A methionine stands at the start of a helix in the target, a rhodanese domain-containing protein from a Hyphomicrobiales bacterium, with lysine and arginine side chains close around it. The binder, a 114-residue nanobody, is modelled over this greasy spot and its positively charged rim.

Target: MTFKIVALEDIGSDTLLDVREIGEFEAGCFDNAQHVALSKLSLTVDVMQEFDKTHTYILYCVKGMRARNAAQIMRDGGFENVCLLDRGYA

Starting binder: QVQLQESGGGLVQAGGSLRLSCAASGSTISDDDAGWYRQAPGKQREFVAISDSGGDIEAGSVKGRFTISRDNAKNTVYLQMNSLEPEDTAVYYCNVLIDREEYWGQGTQVTVSA

Predicted starting complex, target first:
């Protein structure tokens, strides 16, 4: 489970993806983050069927484990550029 | 040196139960993300269940049948596996994330016979 690590300062126009639960996301998140909970993604990658698989996504959670698992599911589902953020949001 | 030791695997008939244990030494893991993963021969390793600050998350294939839990006094993470199916046959691995560094156990074999 090896993924590129991207600093928050370097995300540019890439998509920041919050994989925490909806209640966590609603309580606070990084600016401009989109939300796909790992708990939904783990049931089927089809929850992301409308996402462009050629885009770059930079995933985060709190300490990293959810983000790494979500990233692996996305990579296995054909997403071409999946990275991890260098920090989490709590 | 952080080390993880899995135990509790074995041979069980379909419909049966097992409880896997992952005992940690060299660091207290009570506040760290922990998870269980499995790998069948010729397949990719897949997550089974994780526990972190957002709660517990089970993979869809085991939802409702497997439960992750902890005993912090014993510095141990568990996987309770109920209603086992032959498709659950795999080597099961414990993983803990400490300060963004992954630690893995050596694995324990679970074999579910029809």
């Amino acid at each position: 489970m090896t993924f590129k690590i991207v600093a928050l300062e370097d995300i540019g126009s890439d998509t920041l993806l919050d994989v925490r639960e909806i209640g966590e996301f609603e309580a606070g998140c990084f600016d401009n983050a989109q939300h796909v909970a790992l708990s939904k993604l783990s049931l089927t990658v089809d929850v992301m069927q409308e996402f462009d698989k050629t885009h770059t996504y930079i995933l985060y959670c709190v300490k990293g484990m959810r983000a790494r698992n979500a990233a692996q599911i996305m990579r296995d589902g054909g997403f071409e550029n999946v990275c991890l953020l260098d920090r989490g949001y709590a | 040196q952080v080390q993880l030791q899995e135990s509790g695997g074995g041979l069980v008939q379909a419909g049966g139960s097992l409880r896997l244990s992952c005992a940690a030494s060299g660091s207290t893991i009570s506040d760290d993300d922990a998870g269980w993963y499995r790998q069948a021969p010729g397949k990719q390793r897949e997550f089974v269940a994780i526990s972190d600050s957002g709660g517990d998350i089970e993979a869809g294939s085991v939802k409702g049948r497997f439960t992750i839990s902890r005993d912090n006094a014993k510095n141990t993470v568990y996987l309770q596996m109920n209603s086992l199916e032959p498709e659950d046959t795999a080597v099961y691995y414990c993983n803990v994330l400490i300060d963004r560094e992954e630690y893995w156990g050596q694995g324990t074999q679970v074999t579910v016979s029809a």

All structures and binding effects here are computed predictions, not measurements. Numbering runs sequentially along each chain rather than by an antibody scheme, and every substitution is in the binder.

At the start, binder D33, I50 and L97 surround the methionine, target M65. Binder D52 and E102 form salt bridges with target R66 and R68, respectively.

## Variant 1

How does G54R/L97Q alter the way the binder recognises the target?

Result: Predicted recognition worsens sharply. Binder L97 in CDR3 had rested against target G64, M65 and R68, while G54 in CDR2 grazed target R66. No reliable pose emerges. A polar glutamine may suit the methionine poorly, and an added arginine may repel R66.

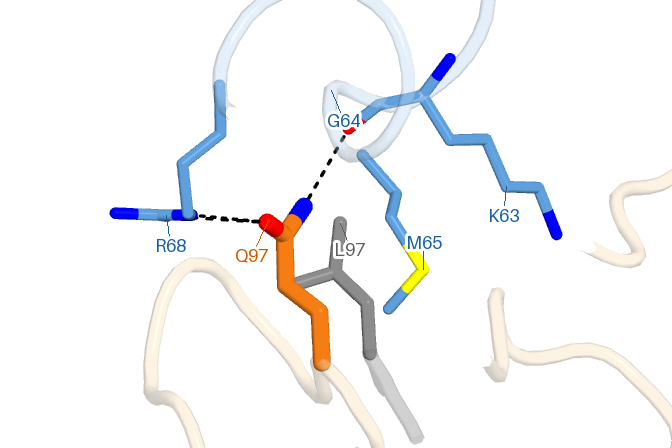
L97Q near target M65 and R68, with the old side chain gray, the new one orange and target residues blue. The close-ups each come from a single predicted structure, whose polar contacts are dashed; the text follows the consensus of the predictions, so the two can differ.

## Variant 2

How does I50W/N95R fare against the best design so far?

Result: It is predicted to fare far worse. Binder I50 in CDR2 had lain against target M65 and R66, with N95 in CDR3 at the edge of M65. The variant cannot be placed with confidence, perhaps because the larger side chains crowd the centre of the interface.

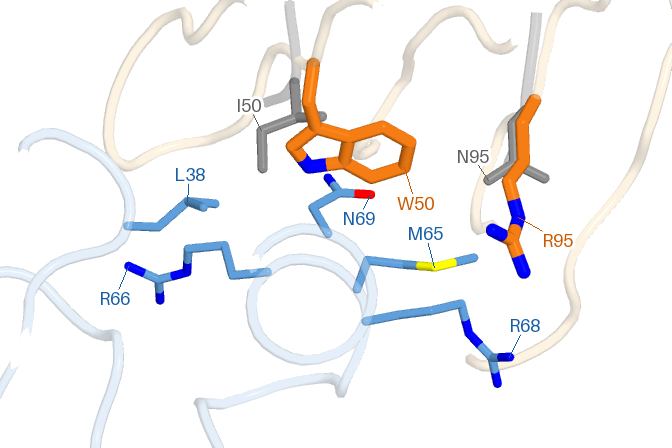
I50W/N95R beside target M65, R66 and N69.

## Variant 3

Does S53D/A59P strengthen or weaken the complex?

Result: It strengthens the modelled complex, and both CDR2 substitutions are carried forward. Where S53 only brushed target V62 and R66, D53 sits against V62 and forms a salt bridge with target K63, a plausible charge match. P59 skims target S42, and neighbouring binder G60 gains a backbone-to-backbone hydrogen bond with that serine. Binder D33 also reaches target K63. Either substitution could supply the gain.

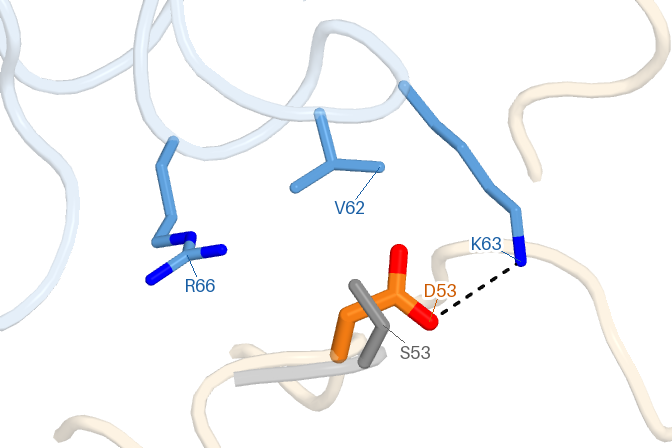
S53D with target V62, K63 and R66.

## Variant 4

What does A34G/I50Y/I57L/R100A do to recognition?

Result: Computed recognition becomes much worse, with no dependable pose. Binder I57 had fitted against target L38, S39 and R66, and R100 against target R87. Tyrosine at binder position 50 may be too bulky beside target M65, but its effect cannot be separated from the others.

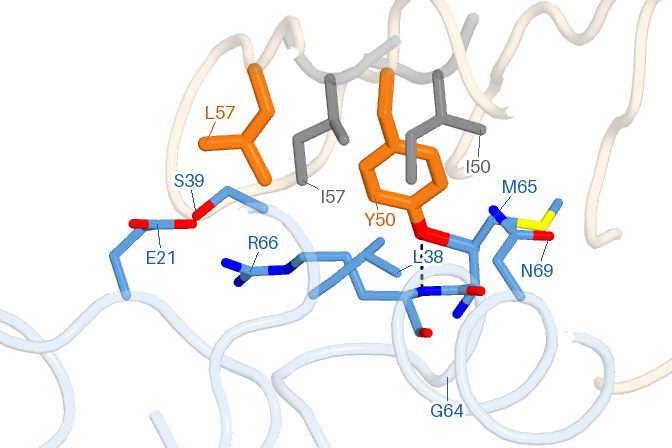
I50Y/I57L among target L38, S39, M65 and R66.

## Variant 5

How does D31A/A34V compare with the best design so far?

Result: It is predicted to fare better, and both CDR1 substitutions stay. A31 keeps the hydrogen bond to target K63, which uses the binder's backbone and so needs no aspartate. V34, like A34, only grazes target M65. These unchanged contacts do not explain the gain.

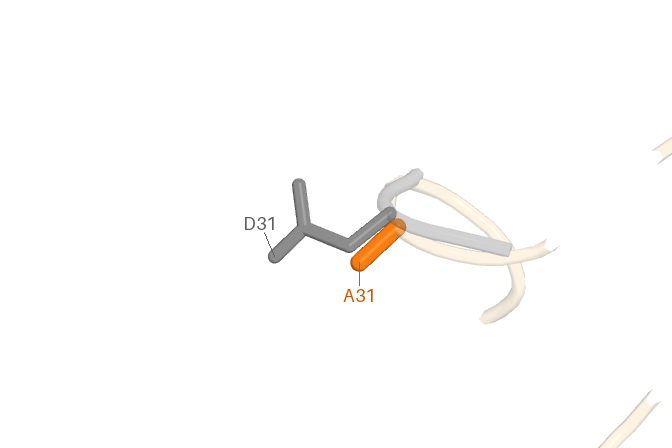
D31A, with no target residue close enough to be drawn.

## Variant 6

Is the complex stronger or weaker with D33T/I50M/I57L/N95P?

Result: It is expected to be far weaker, and its arrangement is uncertain. Binder D33 had touched target K63 and M65 and hydrogen-bonded to the M65 backbone. Threonine may not reproduce that bond, and proline at position 95 could distort the base of CDR3.

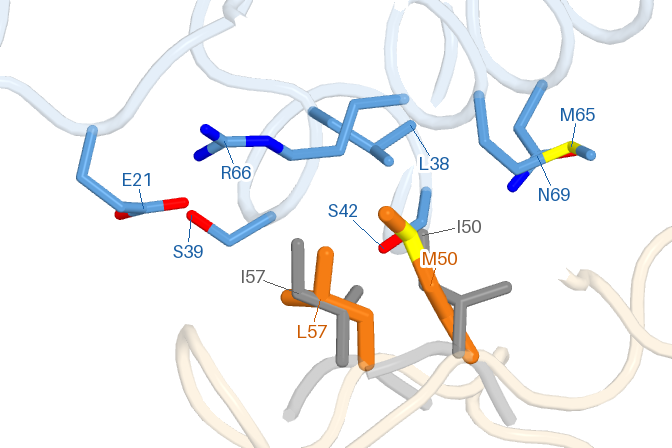
I50M/I57L near target L38, S39, M65 and R66.

## Variant 7

How does D52F/I57V/L97D/R100L change recognition?

Result: Predicted recognition worsens. F52 lies against target E21 and R66 but forfeits the salt bridge to R66, and binder V57 and I50 lose touch with that arginine. L100 moves from target R87 to K63. D97 gains a salt bridge with target R68 and a hydrogen bond to the M65 backbone, while binder D33 loses its own bond there. The new contacts apparently fail to repay the losses.

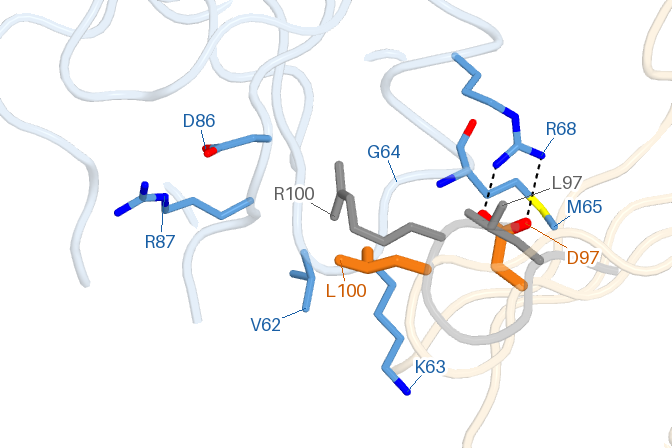
L97D/R100L with target K63, M65, R68 and R87.

## Variant 8

How does D33Y/I57Y fare against the target?

Result: It fares far worse in the prediction. Both tyrosines find hydrogen bonds, Y33 with target N69 and Y57 with target E21 and R66. However, position 33 gives up its bond to the target M65 backbone, binder A31 loses its bond to target K63, and binder L97 leaves target G64 and R68. The large rings may gain local contacts by unseating the surrounding loops.

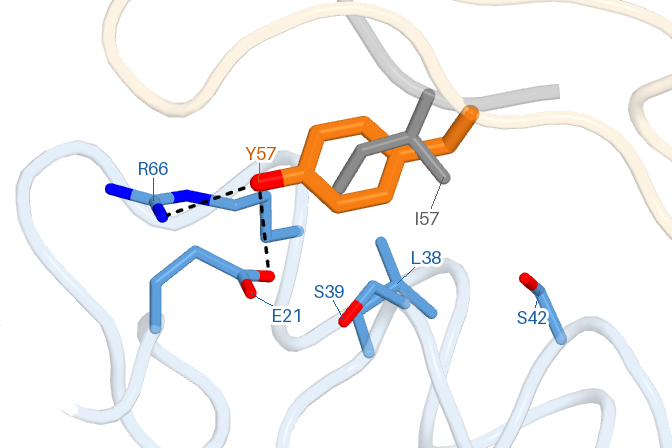
I57Y beside target E21, L38, S39 and R66.

## Variant 9

Does D33S/I57D/P59V/R100N tighten or loosen the complex?

Result: It greatly loosens the predicted complex, leaving no trustworthy pose. Serine may fall short of the target backbone that D33 reached, aspartate puts a charge where I57 met the nonpolar target L38, and N100 may miss target R87. Any of these could contribute.

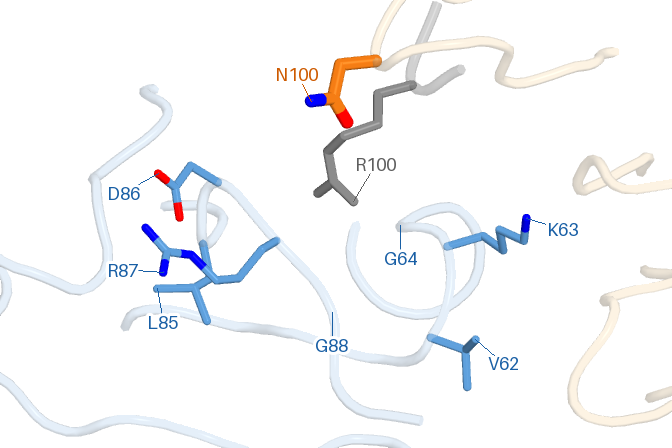
R100N near target L85, D86 and R87.

## Variant 10

How does G35T/I50G affect recognition?

Result: Modelled recognition deteriorates greatly, and the binder's placement is unresolved. Glycine removes the side chain with which I50 covered target M65 and R66. Threonine adds bulk at position 35, previously at the fringe of M65, and may either crowd it or simply fail to compensate.

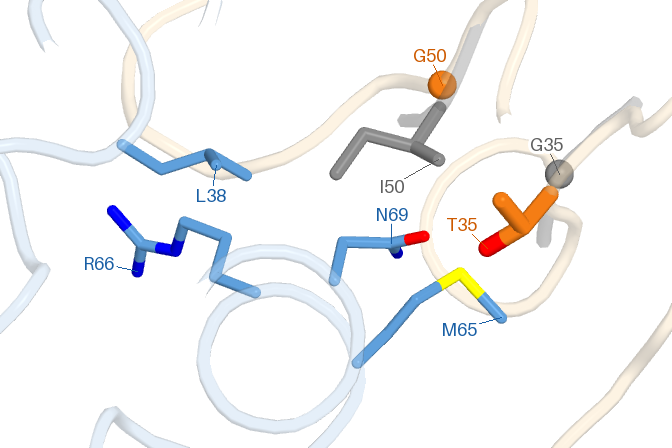
G35T/I50G laid onto the earlier design's pose, with target L38, M65, R66 and N69.

## Variant 11

Where does I98V/E102Q stand relative to the best design so far?

Result: It is predicted to fare about equally and is not carried forward. Neither residue at position 98 keeps a steady contact with the target. At this stage binder E102 rests on target R68 without a salt bridge, and the similarly shaped glutamine does the same, which may explain the tolerance.

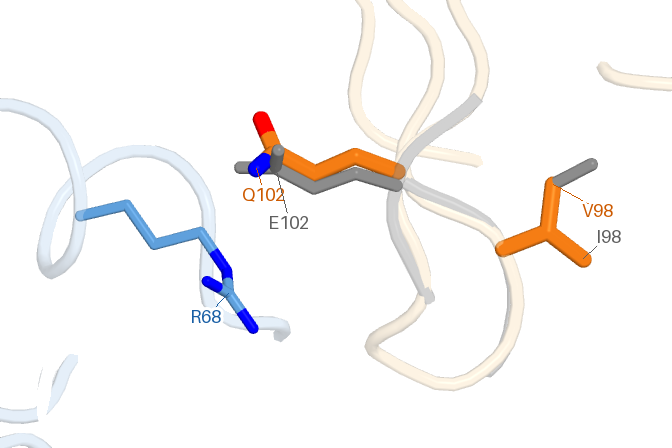
I98V/E102Q with target R68.

## Variant 12

Does D52E/R100K strengthen or weaken the complex?

Result: It weakens the computed complex severely, although both charges are conserved. E52 retains the salt bridge with target R66. K100 trades contacts with target L85 and R87 for hydrogen bonds with R68 and D86, and binder I57 loses target S39. These modest shifts do not readily explain so large a drop.

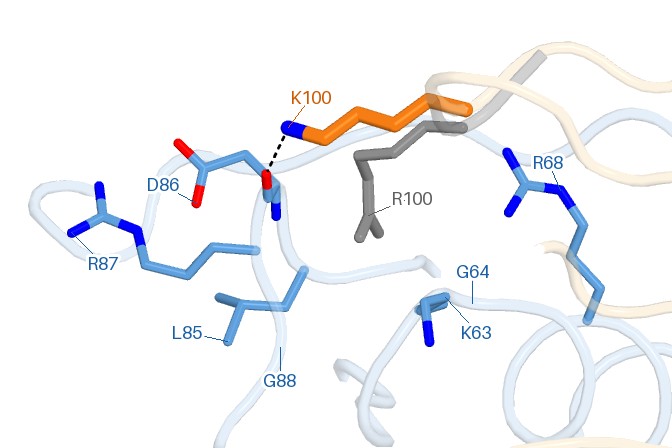
R100K among target R68, L85, D86 and R87.

## Variant 13

What happens to recognition with D52S/G54I/E58D/L97I?

Result: Predicted recognition falls steeply, and no convincing pose is found. Serine cannot replace the salt bridge from binder D52 to target R66. Isoleucine, which branches closer to the backbone than leucine, may also fit less well where L97 met target G64, M65 and R68.

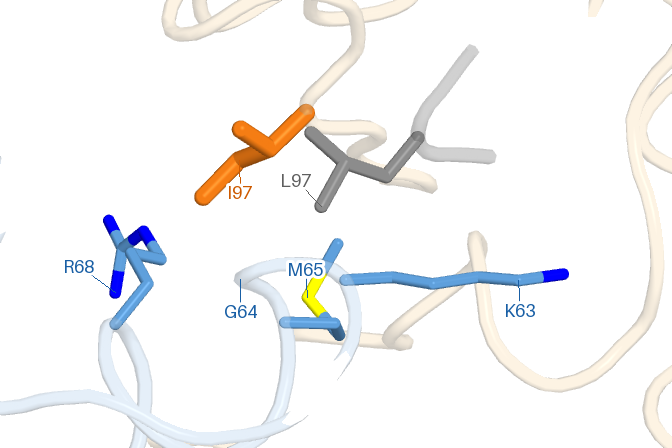
L97I beside target G64, M65 and R68.

## Variant 14

How does D33G/G54I/N95P/E102L compare with the best design so far?

Result: It is expected to fare much worse. Without a reliable pose, the cause is open. The variant removes the D33 side chain that lay against target M65, puts proline into CDR3, and replaces the acid beside target R68 with a hydrocarbon.

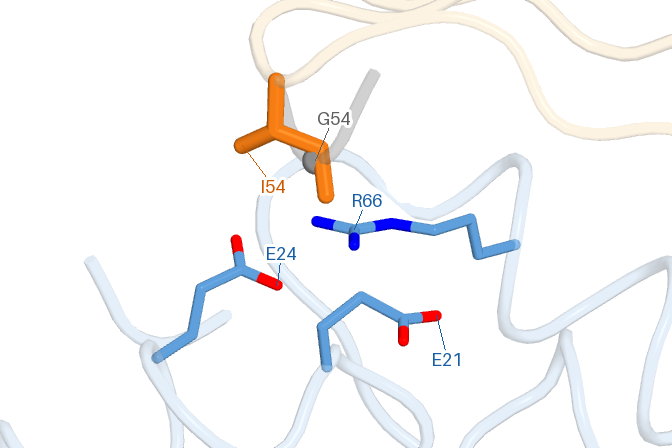
G54I near target E21, E24 and R66.

## Variant 15

Is the complex stronger or weaker with T28D/G54V/G55V/R100F?

Result: It is predicted to be stronger, and all four substitutions are kept. In CDR2, valines fill space that the glycines left open: V54 meets target E24, and V55 meets target E21 and R66. In CDR3, F100 keeps contact with target R87, adds K63 and G64, and bonds through its backbone to R68, while the bond to L85 goes. A neutral ring plausibly suits these basic neighbours better than arginine does.

D28 makes no lasting contact, and binder D33 and D53 slip off target K63 and V62, respectively. No single substitution can claim the gain.

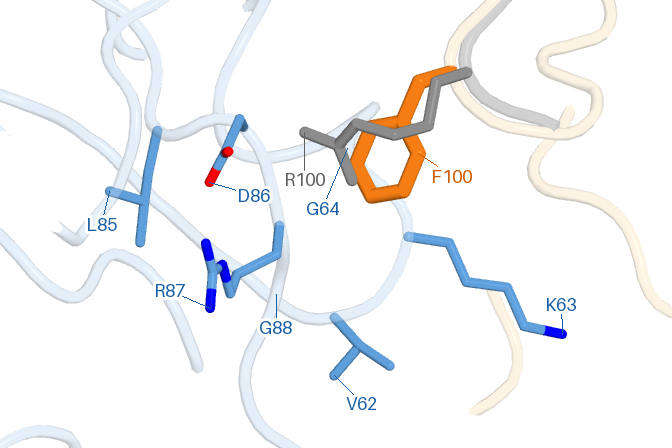
R100F with target K63, G64 and R87.

## Variant 16

How does P59A/E102Q alter recognition?

Result: Recognition worsens in the model. In the best design so far, binder E102 again forms a salt bridge with target R68, and Q102 keeps only the packing. That may be why E102Q seemed harmless in variant 11, where there was no bridge to lose. However, A59 also loses a light touch on target S42, and binder F100 leaves target K63.

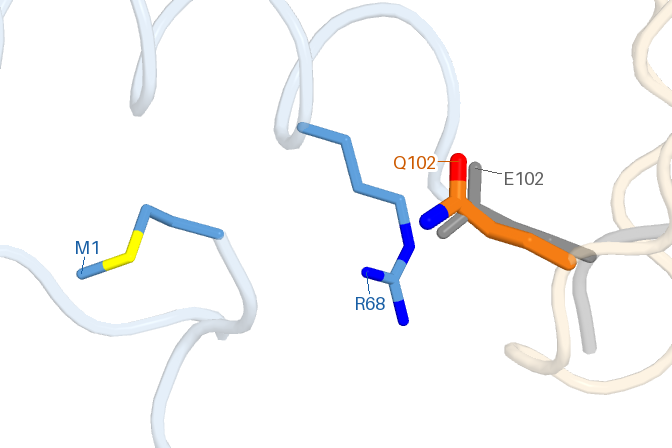
E102Q beside target M1 and R68.

## Variant 17

How does D33E/V34I fare against the best design so far?

Result: It is predicted to fare worse. The longer E33 keeps its contacts with target M65, touches K63 and adds a hydrogen bond to the G64 backbone. I34 still only skims M65. Binder D52 no longer packs against target R66, so the extra bulk may disturb the fit nearby, though the contacts give no clear cause.

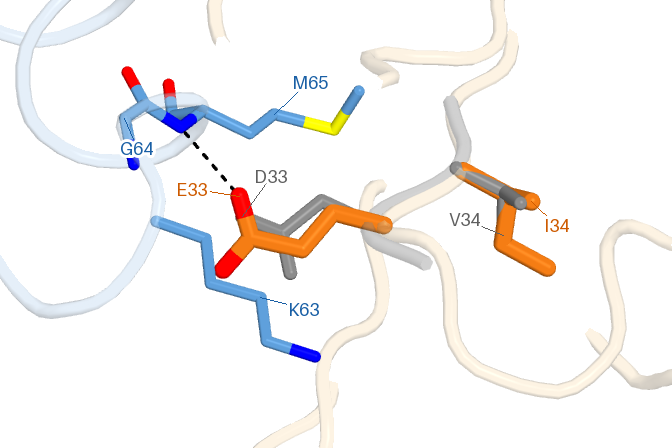
D33E/V34I with target K63, G64 and M65.

## The resulting design

Variant 15 is the best overall and is predicted to bind far better than the start. It carries T28D/D31A/A34V/S53D/G54V/G55V/A59P/R100F.

Final binder: QVQLQESGGGLVQAGGSLRLSCAASGSDISADDVGWYRQAPGKQREFVAISDDVVDIEPGSVKGRFTISRDNAKNTVYLQMNSLEPEDTAVYYCNVLIDFEEYWGQGTQVTVSA

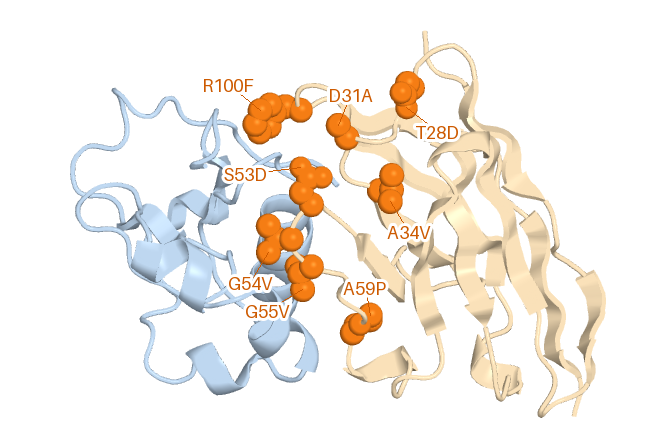
The whole final complex, with the target pale blue, the binder pale orange and side chains that differ from the start as orange spheres.

## What this target wants

The predictions favor medium-sized aliphatic side chains at the centre: binder I50 and L97 around target M65, and I57 against target L38 and R66. Binder D33 bonds to the M65 backbone, and framework Y37 and F47 cover target N69.

Around the rim, they favor acids facing the bases, with binder D52, D53 and E102 paired to target R66, K63 and R68, respectively. Valines at binder positions 54 and 55 and phenylalanine at 100 extend the nonpolar contact, although they are supported only as a group.

They disfavor variants with an aromatic or glycine at binder position 50, a polar residue at 97, or anything tried in place of aspartate at 33 or 52, even glutamate. Each of these comes alongside other substitutions, so the safest reading is to preserve both size and chemistry at the centre and add contacts at the edge.